# Reshaping a nanobody against an ester cyclase

The target was an ester cyclase from the Terrabacteria group, possibly a single domain of a larger protein. Its site was largely hydrophobic, combining helical residues with several stretches of loop. The binder was a nanobody, numbered here sequentially rather than by an antibody scheme. All structures and outcomes came from calculation, and none was measured at the bench.

Target sequence: MTLNPMDFATRFFKGQDELKGLLKPELCAPTYVAEIVGFPPMDAAGHGEFGRAFYAAFPDIYHTIDEALSTDDGIVVRFTLRGTHKAPFMGIPATNRVITVSAIVLLTVVNDQVTHLRAIFDQLGMMRQLGVVPS

Starting nanobody: QVQLVETGGGSVQAGDSLTLSCAASERINSFFAVGWYRQVPGKEREPVAALFISINLTNYADSVEGRFTISRDNAKNTMYLRMSSLKPEDTAVYYCAAVKPFSTSGEPDYWGQGTQVTVSS

Predicted structure:
């Protein structure tokens, strides 16, 4: 059965929106590893805590899935995160600023479960929008 | 538990240079950000320099831009603050600080005990 990339991306990332940063456990393989550029590798629980920190600081944050493409072993997703900075986040007091942050994520999918997530998001753009570094 | 230990403080004359060191009990690259703050008695700690690890970006307070440089040595788990063209106004207790990944704090999660820098005119 062929994996539909847009449907899977929607289930995964809009699912994370619904769970306020936690991952849907049925979509994560027992061997799940997340590798996000600039951060230590995480298992599913650790990635959920990473997500929870974002949703705590940006309570209205959400994913917009901009495109999703099939690969030989999974999907590639480009999405946009948008939210308002309402609580402390990674050493930054609440700024009430809105962020719009692009990301690219590679998902390895086996039997409808993610085994590996590799991602990069626009951290510099985020920091500039929050006003913590010069433009 | 993360520990940060500053060394290298002391008394110098205006125009001199001084380098502060901060040894960490963990790898510098395991933090989201590291930095230096300073505090004059009776005032709040103020940021001096920051290094955002994930994007390798340095940021400085306006008062020290062009005179101070933050750097790191990952093999030694140490960060540095090189201070040149020191002024009496730079007299303060200097603290190194670190922000853990996924922090929900509005300030650094870990602090050193501080080291005194005194600049005489």

At the outset, the nanobody's CDR1 lay against target F39, M90 and M127. CDR2 covered G38, Q123, L124, M127, V132 and V133, while CDR3 reached from the F39–A53 region to the loop bearing M90 and G91. Each variant was compared with the reference, the best design up to that point. Swaps always refer to the nanobody.

## 1. F52Y and L57I

In CDR2, F52 rested on target M127 and V133, and L57 on V133. The pair of swaps was predicted to stabilize the complex and became the reference. Y52 kept both contacts and added V132, while I57 stayed on V133. Broader coverage of this nonpolar patch may have helped, though neither swap was tested alone.

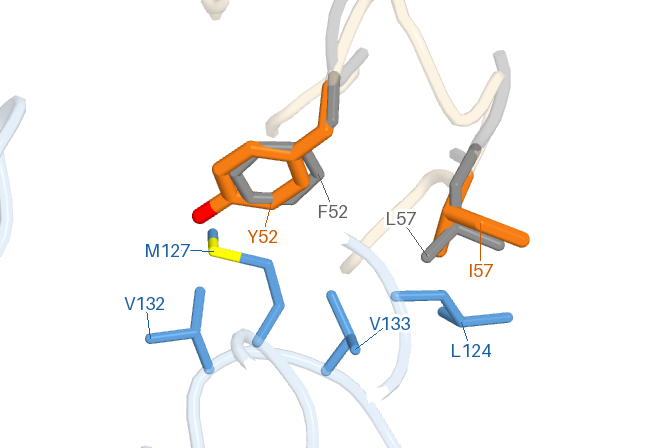
F52Y and L57I near target M127, V132 and V133, with old side chains gray, new ones orange and target residues blue. In every panel, a dashed line is a polar contact in that particular model; only those that persist from model to model count as bonds in the text.

## 2. F32Y and S103A

F32 in CDR1 lay against target F39, M90 and M127, and S103 in CDR3 shared a backbone hydrogen bond with M90. Predicted binding was sharply diminished. Y32 kept its neighbors, but A103 lost the bond and only grazed A53, and other contacts shifted. Alanine can make the same backbone bond, so the loop may have moved; a hydroxyl among F32's greasy partners could also have been costly.

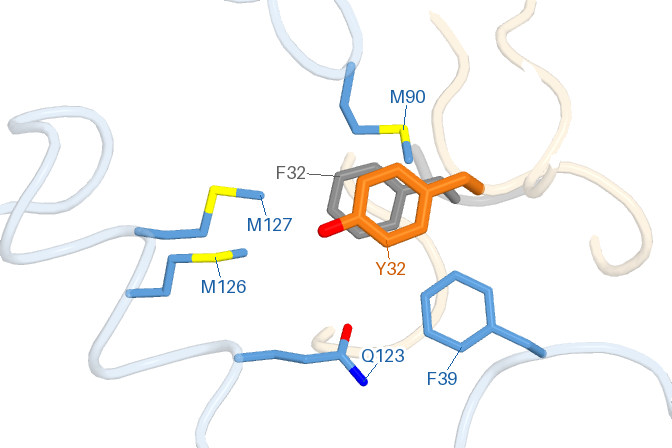
F32Y beside target F39, M90 and M127.

## 3. Y52K and P101V

Y52 covered target M127, V132 and V133, while P101 in CDR3 met F39 and P40. These swaps were predicted to destabilize the complex severely, and no reliable binding arrangement emerged. Lysine would bring charge to a hydrophobic patch, and losing proline could loosen CDR3.

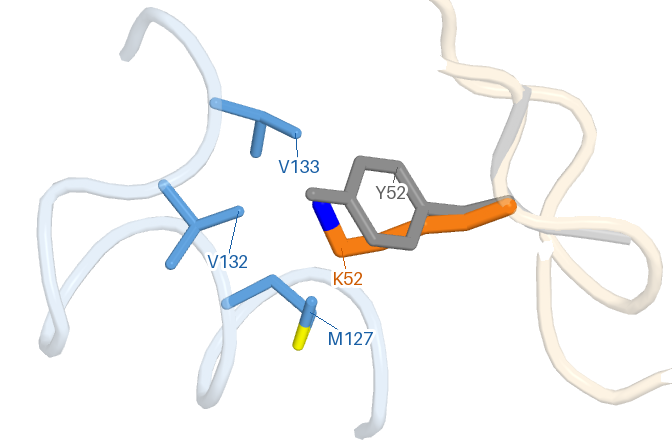
Y52K laid onto the earlier design's pose, by target M127, V132 and V133.

## 4. V99I and S103W

Both CDR3 positions faced one target loop, V99 touching M90 and G91, and S103 bonding to the M90 backbone. The prediction was for greatly diminished binding, with the nanobody's placement uncertain. Added bulk, especially tryptophan's, may have prevented the two backbones from approaching.

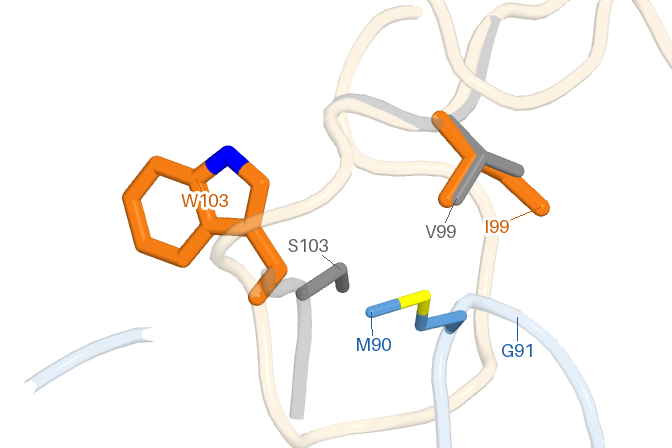
S103W and V99I laid onto the earlier design's pose, against target M90 and G91.

## 5. I55E and G106A

I55 in CDR2 nestled against target Q123, L124 and M127; G106 in CDR3 skimmed P88, G91, I92 and P93. Strong destabilization of the complex was predicted, without a trustworthy pose. A carboxylate would be poorly solvated beside leucine and methionine, although this variant could not separate the two swaps.

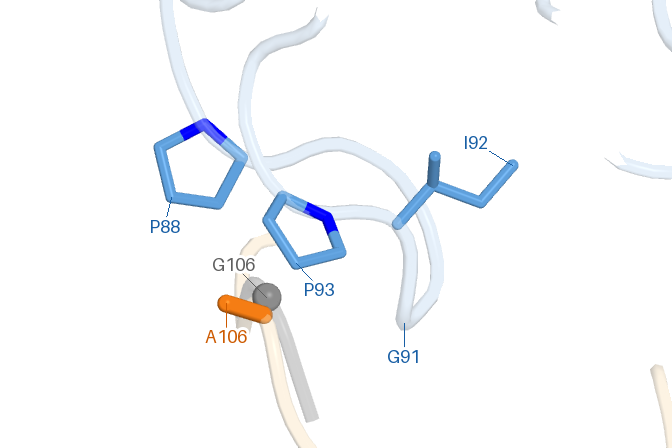
G106A beside target P88, G91, I92 and P93.

## 6. S54A and G106A

S54 in CDR2 touched target G38 and hydrogen-bonded to Q123, and G106 again lay at the edge of the P88–P93 loop. Predicted binding was essentially unchanged, so the reference stood. A54 gave up the hydrogen bond, while A106 settled against P88 and P93. The effects may have cancelled, or both been small. Tolerance of A106 here pointed to I55E as the likelier problem in variant 5.

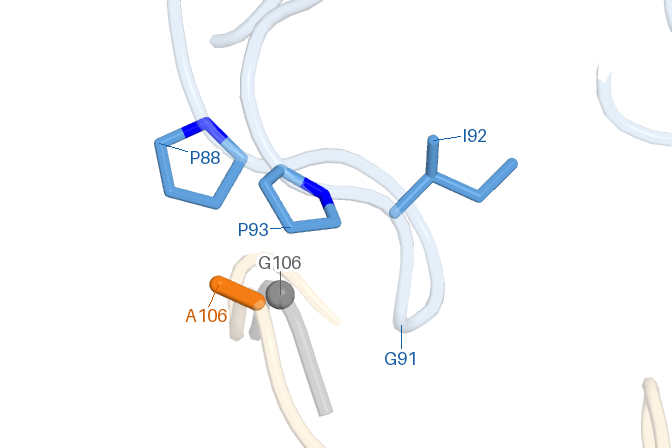
G106A with target P88, G91, I92 and P93.

## 7. F32I and S54I

F32 bridged target F39, M90 and M127, with S54 nearby at G38 and Q123. Together the isoleucines were predicted to diminish binding drastically, and the complex could not be modelled convincingly. I32 may have fallen short of the ring's reach, or I54 may have crowded a position suited to small residues.

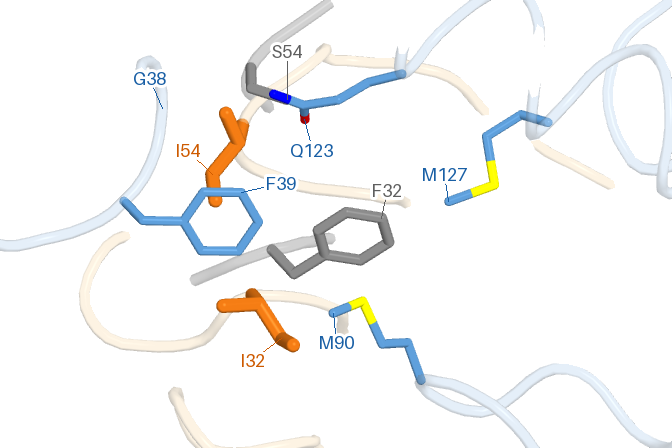
S54I and F32I among target G38, F39, M90, Q123 and M127.

## 8. F102K and E107N

In CDR3, F102 contacted target F39, M42 and F50, whereas E107 only brushed G91. The complex was predicted to be heavily destabilized, with no dependable pose. Charge among those hydrophobic side chains seemed the more plausible cause, given how little E107 touched.

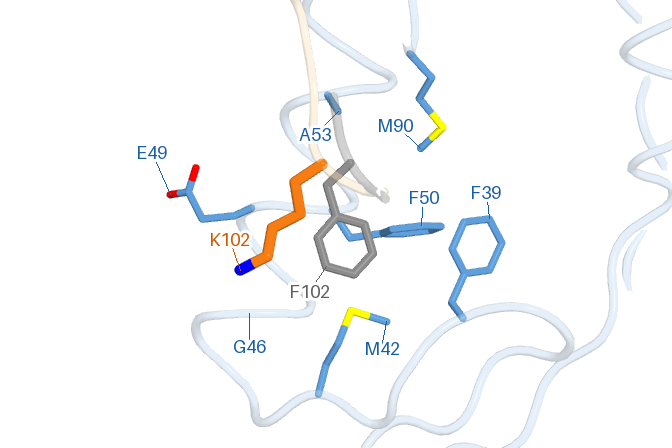
F102K near target F39, M42, E49 and F50.

## 9. S54T

This single swap altered the serine that touched target G38 and bonded to Q123. It left predicted stability about the same and was not adopted. T54 preserved both interactions, as its hydroxyl would allow, and binder I57 picked up target L124 without evident benefit.

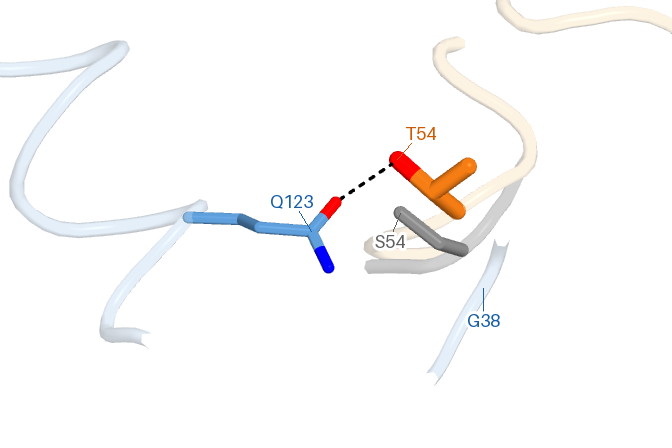
S54T next to target G38 and Q123.

## 10. F102A

Here the ring lying against target F39, M42 and F50 was cut back to a methyl group. The swap was predicted to boost binding, and this variant became the reference. A102 touched only F50, so the contacts did not explain the gain. Perhaps the ring had been crowded, and removing it let CDR3 sit more comfortably.

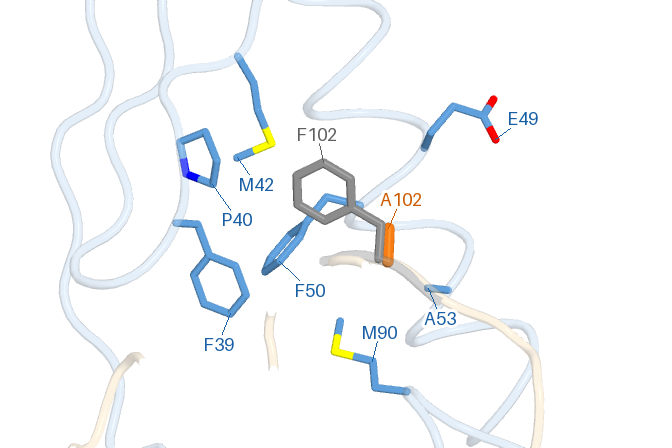
F102A facing target F39, M42 and F50.

## 11. F32V and E107T

F32 still spanned target F39, M90 and M127, and E107 was in marginal contact with G91. The swaps were predicted to destabilize the complex. V32 no longer reached M127, and binder P101 lost target F39, although S54 gained it. T107 remained peripheral, making the shorter side chain at 32 the likelier cause.

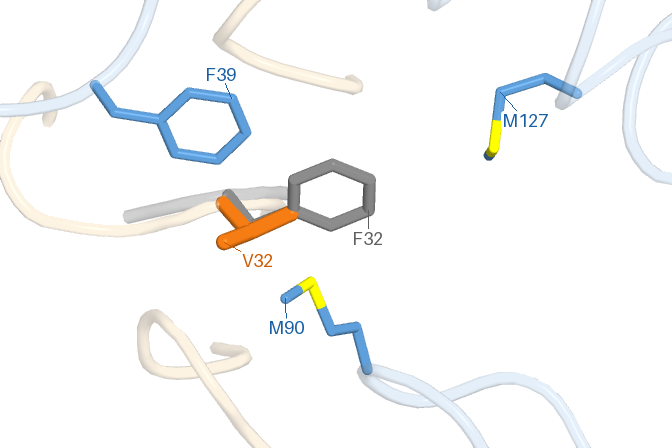
F32V with target F39, M90 and M127.

## 12. S54D and I57M

S54 sat by target G38 and Q123, and I57 on V133. Binding was predicted to diminish steeply, and the docking was left unresolved. Aspartate may have been unwelcome so near the G38 backbone, while flexible methionine may have fitted V133 less well.

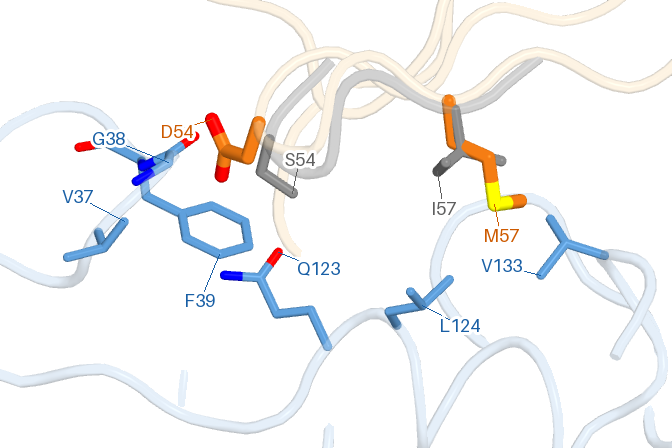
I57M and S54D laid onto the earlier design's pose, near target G38, Q123 and V133.

## 13. N59L and P101V

N59 in CDR2 hydrogen-bonded to the backbone of target V132, and P101 leaned on F39. Marked destabilization was predicted for this complex. L59 touched V132 but could not make that side-chain bond, and V101 merely grazed P40. The pose shifted, taking binder Y52 off target V132 and V133, and S54 off G38. Losing a polar anchor and a rigid proline together may have let the nanobody slide.

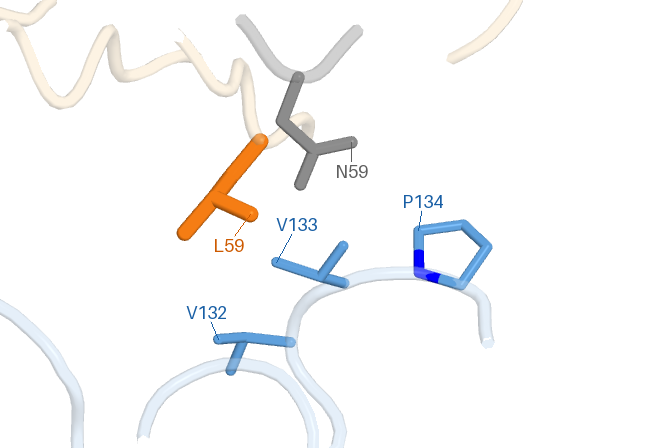
N59L beside target V132, V133 and P134.

## 14. S30M and S54T

S30 in CDR1 scarcely reached target P40, while S54 held G38 and Q123. The combination was predicted to stabilize the complex and became the reference. M30 packed against P40, and T54 added F39 while keeping its earlier interactions. S54T alone had been neutral, which suggested a role for methionine, but that test preceded F102A and could not settle the credit.

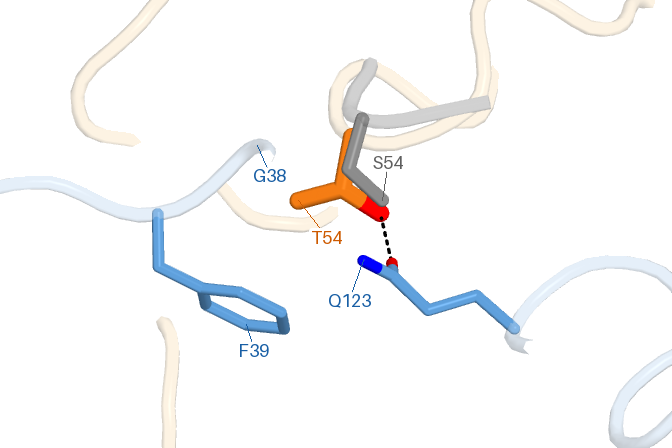
S54T near target G38, F39 and Q123.

## 15. I55L and E107Q

I55 lay on target Q123, L124 and M127, with E107 at the fringe near G91. These conservative swaps were predicted to diminish binding greatly. Both residues kept their partners, but binder T54 lost F39 and traded its Q123 hydrogen bond for one to the G38 backbone. Leucine's different branching may have displaced CDR2, though a cost from removing E107's charge could not be excluded.

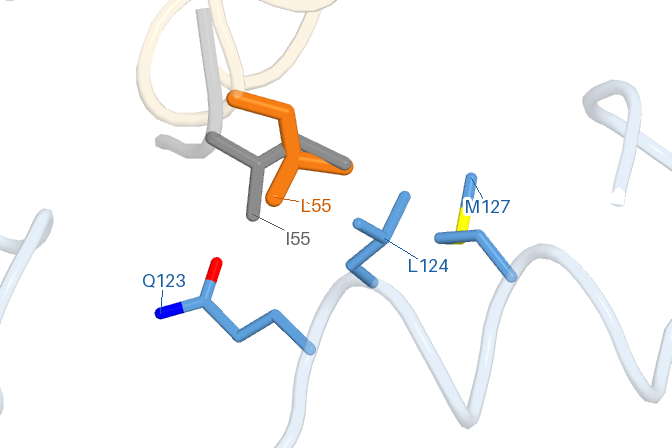
I55L against target Q123, L124 and M127.

## What the predictions favored

The best design was variant 14, carrying S30M, F52Y, S54T, L57I and F102A. It was predicted to bind far better than the starting nanobody, and its interface was modelled with confidence.

Final nanobody: QVQLVETGGGSVQAGDSLTLSCAASERINMFFAVGWYRQVPGKEREPVAALYITINITNYADSVEGRFTISRDNAKNTMYLRMSSLKPEDTAVYYCAAVKPASTSGEPDYWGQGTQVTVSS

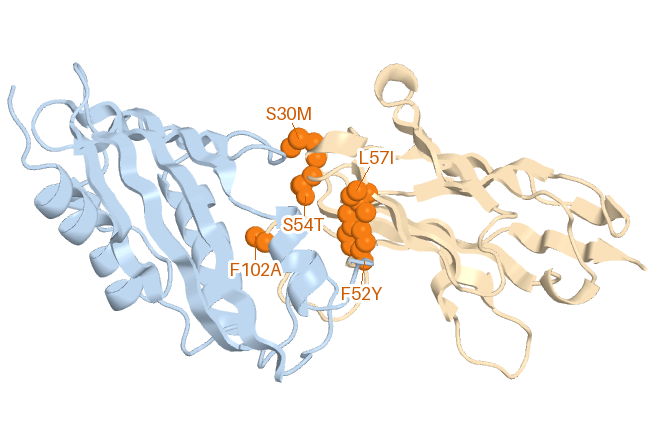
The final complex, with the target pale blue, the nanobody pale orange and side chains differing from the start as orange spheres.

The predictions favored closely fitted nonpolar side chains on the binder: F32 across target F39, M90 and M127; Y52 and I57 on the V132–V133 patch; I55 against L124 and M127; and probably M30 on P40. Position 54 suited a small, uncharged residue, with threonine able to touch F39 and bond to Q123. At 102, alanine was preferred to phenylalanine despite touching less.

The favored design also retained N59's bond to the target V132 backbone, V99 and P101 in CDR3, and backbone bonds from S103 and S105 to target M90 and G91. Changes to avoid appeared to include charge at 52, 54, 55 or 102, bulk at 103, and replacement of F32, I55 or P101. Those warnings all came from paired swaps, so they were less certain than the isolated preference for A102.